Tuning a minibinder against an Hpt domain

The surface this binder covers is mostly helical, with a patch of phenylalanine and aliphatic side chains bordered by arginines and lysines. It belongs to an Hpt domain-containing protein from Oscillospiraceae, and the sequence here may be just one domain of that protein.

Target sequence: MTTREFYESIGASYDSVLVRFGSEKMITKFAKRFADDTTFQDMCKALEEKNAKEAFRMAHTLKGICSNLGFDELYKASYDLTEDLRDGELSGYEQDYEKVCEKYKIVYDSVTKIDN

The binder is an 82-residue miniprotein that meets this surface mainly through its second and third helices.

Starting binder sequence: GLDKYLRQLRRLWDNNPRLEFQLDDIIDIVEPVPGMNDDRKRALIAFLQYNIDNFRDSLGAPAMLEAADILEEVIAVLRRQI

The two are predicted to dock like this:
Amino acid sequence: MTTREFYESIGASYDSVLVRFGSEKMITKFAKRFADDTTFQDMCKALEEKNAKEAFRMAHTLKGICSNLGFDELYKASYDLTEDLRDGELSGYEQDYEKVCEKYKIVYDSVTKIDN
Amino acid sequence: GLDKYLRQLRRLWDNNPRLEFQLDDIIDIVEPVPGMNDDRKRALIAFLQYNIDNFRDSLGAPAMLEAADILEEVIAVLRRQI
């Protein structure tokens, strides 16, 4: 699939990101690099280990990456999870965590199908 | 110009590999392109402002605060070119 089709498939605005990055080639480079980023896996590990501070750090970083790349739905999910984790308590986050996992899988599976 | 601030960001990136995915994207996007129009400059300013706010919302990491300060200088340069 093309990079434009990728953004459409994940419910995001390709044209908004194009203004920012200046070219489809640049967008493709950064979107595909997301597949190598370990922030999501590091977040999941921190939650399994009940390391609230590290989990917040990773969720906050994931939110920032998604904002920069224009992954709007994963951004919204990671924003909500970041706010759940901000106070250092590990309570009330599980539903938002499930949403992040769901949206991450959609983005990850789709980004690996870009033809470039 | 932008060159000195981009060099400062690259040095910060080299010393803080955890920031790599965020700073590398920003450096590559901002790197000077001749003929950049005002609409793209305005979009970059908004993008950089979000990153400044995000870095300052961190848990007080000194490298994130330094990155935010450098990005304010980059915004100032871009605004003078519009």

All the structures and outcomes here are computed predictions, and none comes from a binding experiment. Each mutant is built on the best design so far and compared with it. Target residues are always marked as such, and all others belong to the binder.

Q: What does L59N do in the loop after helix 3?

A: It is predicted to stabilize the complex. L59 rests against target F56. Asparagine keeps that contact and adds hydrogen bonds to both the backbone and the side chain of target R86, which suggests that an amide makes fuller use of this partly polar spot. This mutant becomes the best design so far.

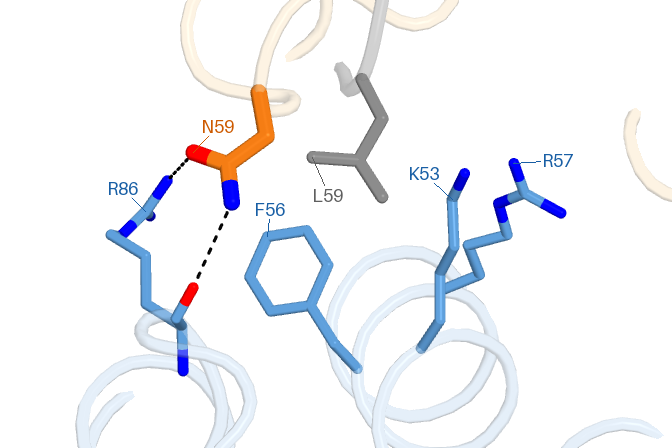
L59N is shown with the old side chain in gray, the new one in orange, and target K53, F56, R57 and R86 in blue. The close-ups each come from a single predicted structure, whose polar contacts are dashed; the text follows the consensus of the predictions, so the two can differ.

Q: How does the binder fare with F21K in helix 2 and R40Y in helix 3?

A: It ranks far worse, and the pair is dropped. F21 lies against target R33, D37 and I65, while R40 only grazes target V19 through G22. The mutant cannot be placed reliably, so its contacts are unknown. Trading an aromatic ring for a positive charge beside target R33 is a plausible problem, but R40Y may contribute too.

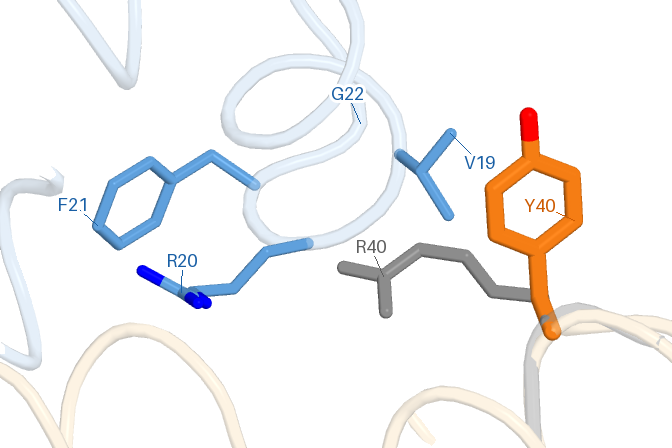
R40Y is overlaid on the earlier design's pose, beside target V19, R20, F21 and G22.

Q: What about D57Y and S58E, where helix 3 runs into the loop?

A: The calculation strongly disfavors them. D57 forms salt bridges with target K63 and R86, plus backbone hydrogen bonds with target H60 and R86, whereas S58 hardly reaches the target. No dependable binding geometry emerges for the mutant. Losing the salt bridges may be responsible, and a new acid one position along evidently does not rescue the design.

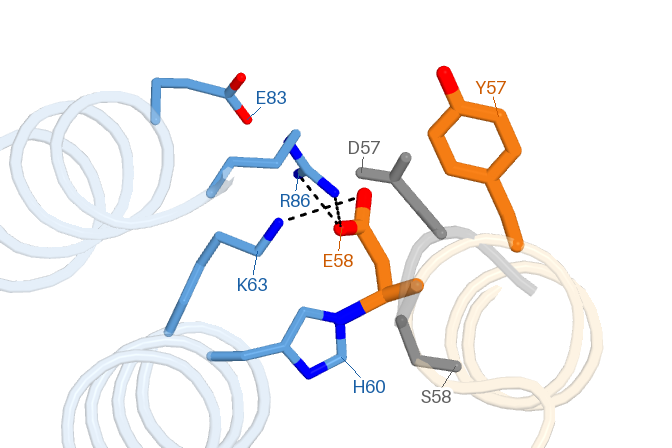
D57Y and S58E appear with target H60, K63, E83 and R86.

Q: Does D24E, a longer acid in helix 2, make a difference?

A: The ranking is essentially unchanged. Aspartate and glutamate both form a salt bridge with target R33, and the longer side chain also leans on that arginine. The extra contact brings no clear benefit, so D24 stays.

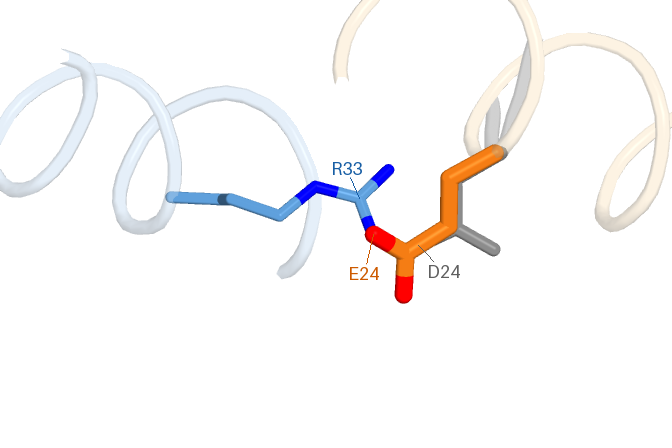
D24E is drawn next to target R33.

Q: What happens when helix 3 takes F47Q and N54Y?

A: The mutant ranks worse and is set aside. F47 sits against target R20 and N68, and N54 hydrogen bonds with target K63 and, through the backbone, target H60. The mutant's placement is too uncertain to show what replaces these contacts. Either the loss of an aromatic surface or the added bulk at position 54 could be the cause.

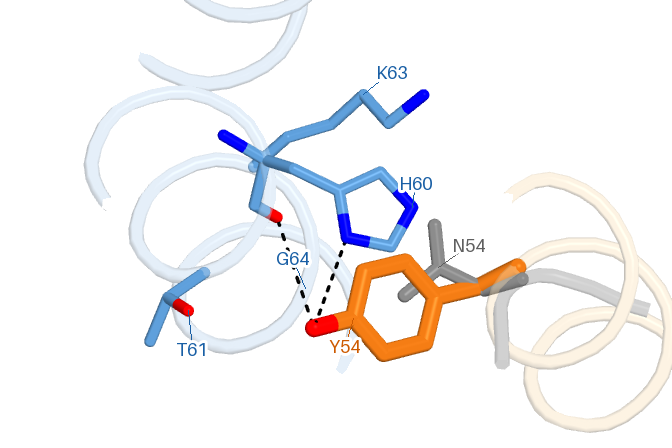
N54Y is shown among target H60, T61, K63 and G64.

Q: How does Q22D in helix 2 compare?

A: The modelled interface deteriorates, so Q22 is retained. Glutamine touches target I65, while the shorter aspartate holds no consistent contact and probably makes a poor neighbor for a hydrophobic side chain. Other contacts shift as well: R18 loses target D42 and M58, and F21 exchanges target R33 for target N68.

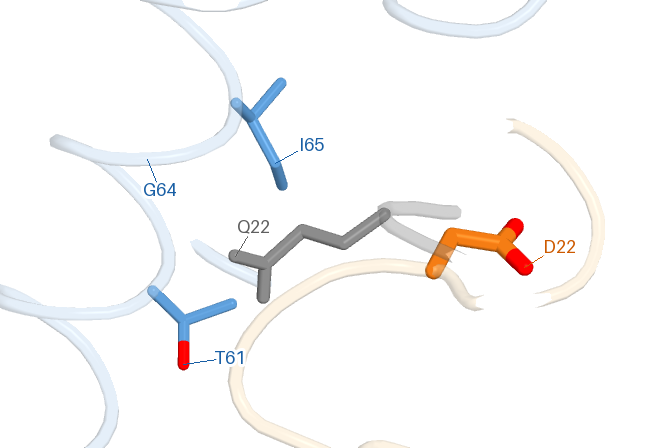
Q22D appears alongside target T61, G64 and I65.

Q: What is the effect of N51H with D57W, both in helix 3?

A: They are predicted to destabilize the complex severely. The mutations remove the amide that hydrogen bonds to target N68 and the acid that pairs with target K63 and R86. No trustworthy bound structure results. Larger rings seem poor substitutes for these polar groups, though their separate effects are unknown.

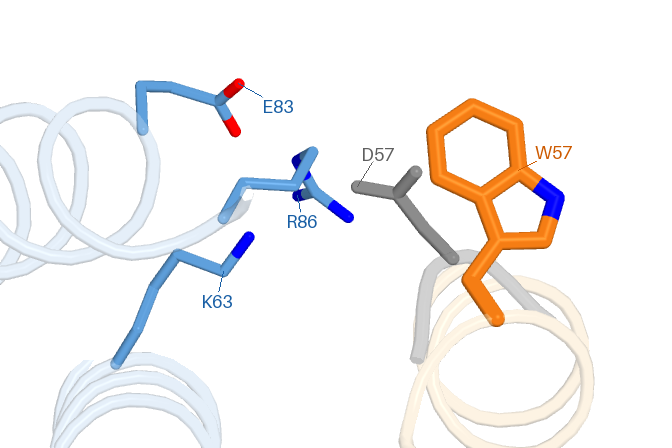
D57W is drawn with target K63, E83 and R86.

Q: And R18E in helix 2, combined with D57H?

A: This pair ranks far worse. Beforehand, R18 has a salt bridge with target D42 and lies along target M58; afterward, the binder's position is uncertain. The charge reversal may matter, but every mutant lacking D57 has fallen sharply. That points to the aspartate, even though it is never changed alone.

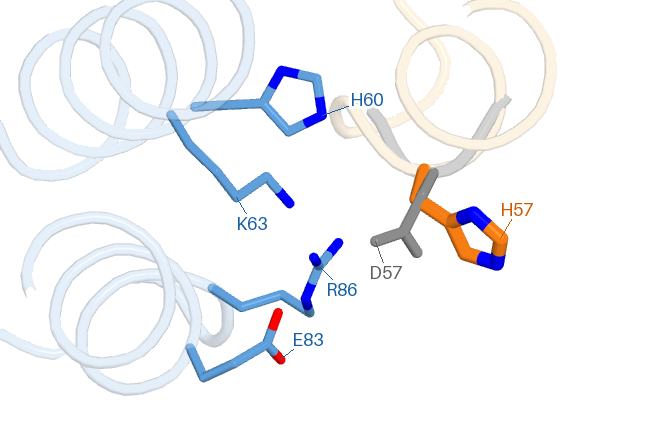
D57H is overlaid on the earlier design's pose, near target H60, K63, E83 and R86.

Q: What comes of D25V, in the middle of helix 2?

A: The modelled interface improves greatly. D25 forms a salt bridge with target R33 but also presses against the ring of target F30. Valine gives up the salt bridge and contacts both target F21 and target F30, and the binder's own F21 now reaches target F30 too.

The likely explanation is that this site is mainly hydrophobic. Taking water away from a carboxylate is costly, and a salt bridge does not always repay that cost. D25V joins L59N in the best design so far.

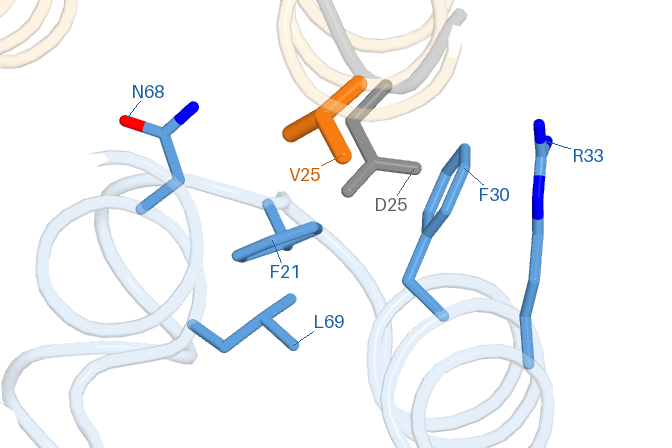
D25V is shown with target F21, F30, R33, N68 and L69.

Q: Where do I29M in helix 2 and N59G in the loop leave the design?

A: It ranks about where it did. I29 touches target F21, and methionine extends that reach to target R20 and M26. Glycine, meanwhile, loses the hydrogen bonds to target R86 and the contact with target F56. A gain may be cancelling a loss, and neither mutation is kept.

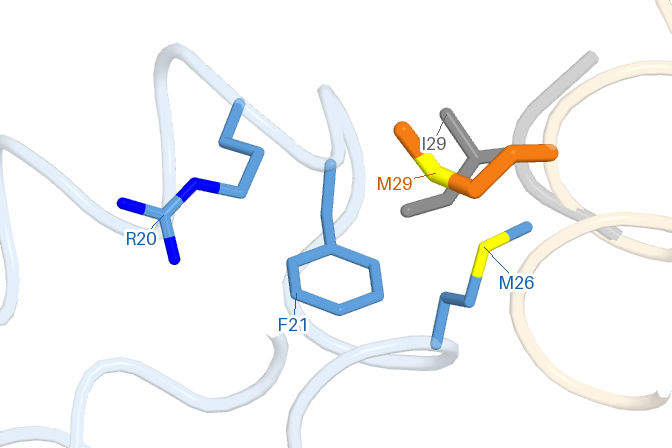
I29M appears beside target R20, F21 and M26.

Q: How does helix 2 respond to R18Q and D28L?

A: The calculation has no real preference. R18 now lies along target R57, M58 and T61, close to the positive charge of the first, and glutamine sheds that like-charge pairing along with most of the contact. Leucine at 28 keeps target M26 and F30 and adds target F21, but forfeits the salt bridge with target K29. Both look like trades, and neither is carried forward.

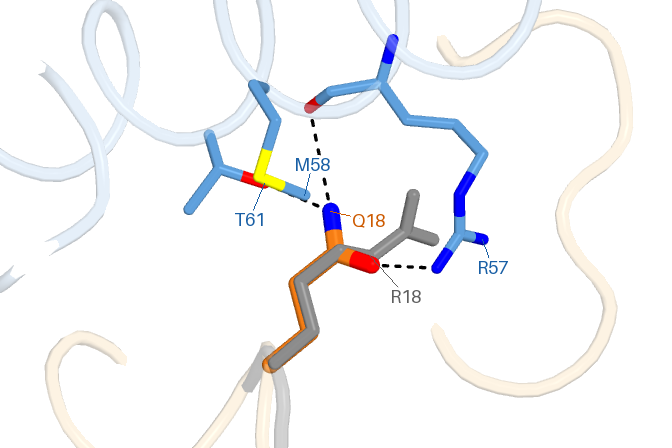
R18Q is drawn near target R57, M58 and T61.

Q: What if E20D in helix 2 is paired with R40N in helix 3?

A: Predicted stability stays much the same. Either acid at position 20 forms a salt bridge with target R33, and asparagine at 40 only brushes the target, as arginine does. With so little altered at the interface, the tie is understandable. E20 and R40 remain.

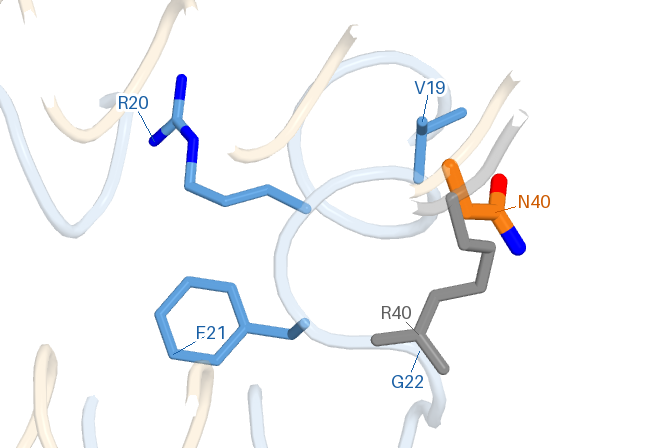
R40N is shown beside target V19, R20, F21 and G22.

Q: What does exchanging one aromatic for another, F21W, do?

A: It is strongly disfavored by the calculation. F21 nestles among target F30, R33, F34, D37, I65 and L69. Tryptophan keeps most of these neighbors but loses target L69, while Q22 slips off target I65 and D24 stops packing against target R33. The larger ring probably fits the pocket poorly and disturbs the nearby side chains.

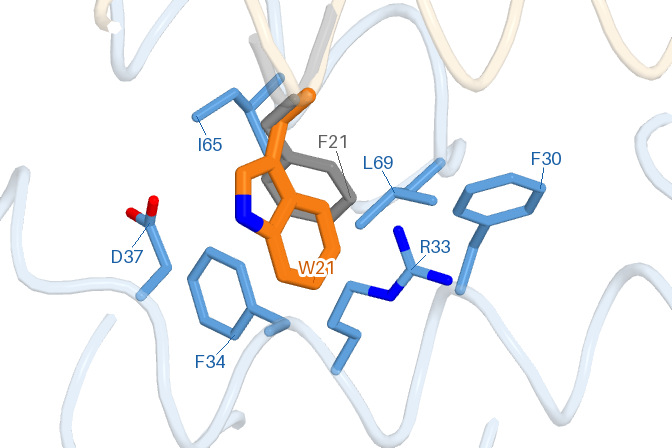
F21W appears among target F30, R33, F34, D37, I65 and L69.

Q: How do D24W and I26Y perform in helix 2?

A: The modelled interface deteriorates sharply. Tryptophan at 24 lies against target K29, F30 and R33 but cannot make aspartate's salt bridge with that arginine. I26 has no consistent target contact, and tyrosine only skims target N68. Farther away, D57 loses its salt bridge with target K63. The lost charge pairs may explain the drop, but neither mutation can be singled out.

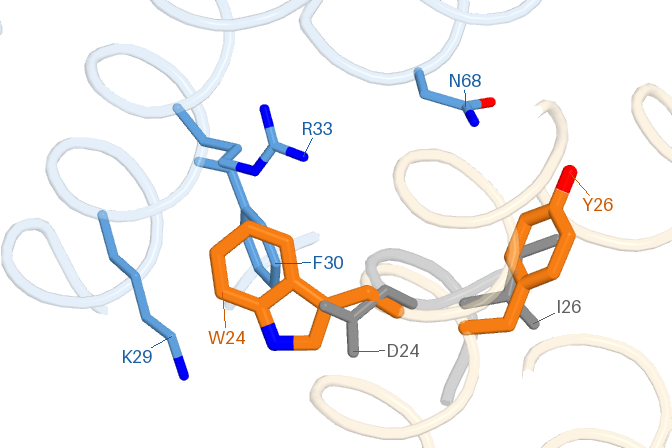
D24W and I26Y are drawn with target K29, F30, R33 and N68.

Q: What follows from D28E in helix 2 and N54H in helix 3?

A: The ranking holds roughly level. Glutamate preserves the salt bridge with target K29 and the contact with target F30, but leaves target M26. Histidine adds a hydrogen bond to the backbone of target H60 and settles against target H60, K63 and G64. Q22 loses target G64 and I65, perhaps offsetting those gains, and the pair is not adopted.

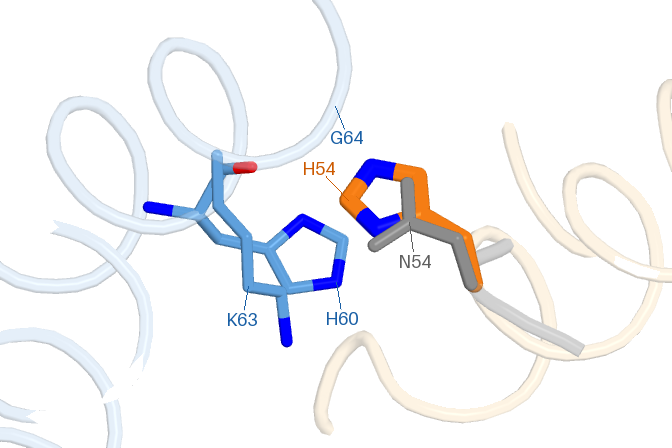
N54H is shown next to target H60, K63 and G64.

Q: What about I29L and P32E, toward the end of helix 2?

A: The calculation favors this mutant, and it becomes the best design so far. Leucine retains isoleucine's contact with target F21 and adds target M26. Glutamate also reaches target M26, where proline has no lasting contact. Better coverage of the methionine may help, as may removing a proline from a helix, but the two mutations are only tested together.

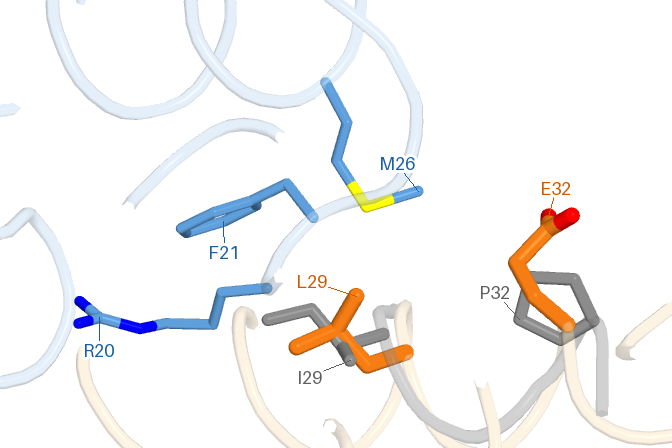
I29L and P32E appear with target R20, F21 and M26.

Q: How does the design do with Y50D in helix 3 and M64D in helix 4?

A: It ranks better, and both mutations are kept. The local contacts do not explain why: neither residue at position 50 engages the target steadily, and D64 largely loses methionine's contact with target H60. Elsewhere, R18 trades a salt bridge with target E54 for a hydrogen bond to target T61, and Q22 regains target I65. The added negative charge might suit this basic surface.

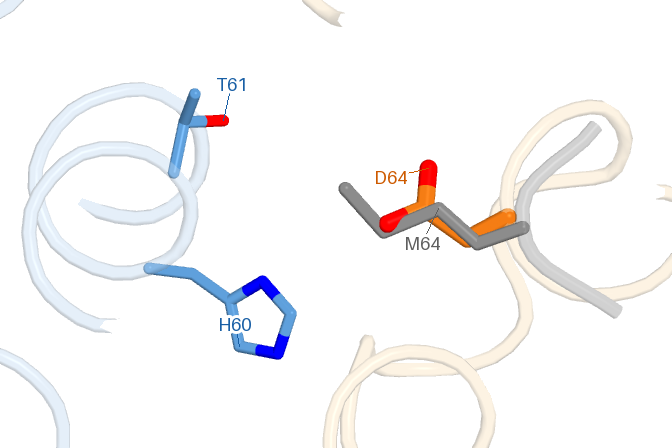
M64D is drawn near target H60 and T61.

That last mutant is the best design overall. It carries D25V, I29L, P32E, Y50D, L59N and M64D, ranks far better than the start, and has a confidently predicted interface.

Final binder sequence: GLDKYLRQLRRLWDNNPRLEFQLDVIIDLVEEVPGMNDDRKRALIAFLQDNIDNFRDSNGAPADLEAADILEEVIAVLRRQI

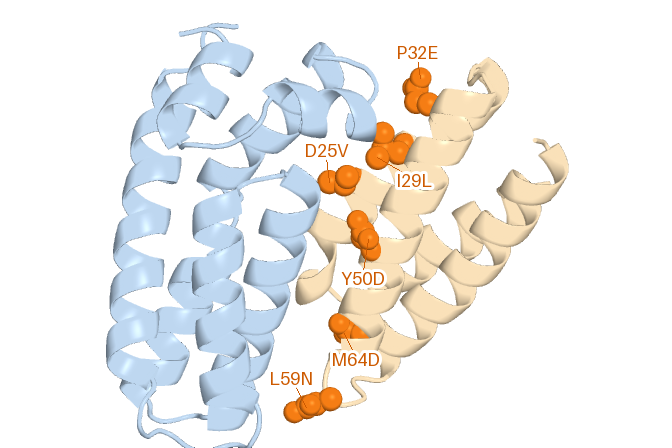
The final complex is shown with the target in pale blue, the binder in pale orange, and side chains that differ from the start as orange spheres.

For this target, the predictions favor a hydrophobic center on helix 2 with side chains of the appropriate size. Phenylalanine at 21 fills the pocket around target F30, F34, I65 and L69, and valine at 25 covers target F21 and F30. Leucine at 29, together with glutamate at 32, extends the interface toward target M26, while glutamine at 22 rests on target G64 and I65.

Around that center, the favored design meets the target's basic residues with acids and amides. D24 pairs with target R33, where glutamate serves about equally well, and D57 pairs with target K63 and R86. Asparagine at 59 adds hydrogen bonds to target R86. The salt bridge from D28 to target K29 seems more negotiable. F47, N51 and N54 supply further contacts along helix 3, though their individual value is untested.

The predictions argue against tryptophan at 21 and aspartate at 22 or 25. Less directly, because the evidence comes from paired mutations, they also discourage lysine at 21 and rings in place of the acids at 24 and 57. Overall, they favor snug nonpolar side chains over the hydrophobic patch, with negative charge kept for its basic rim.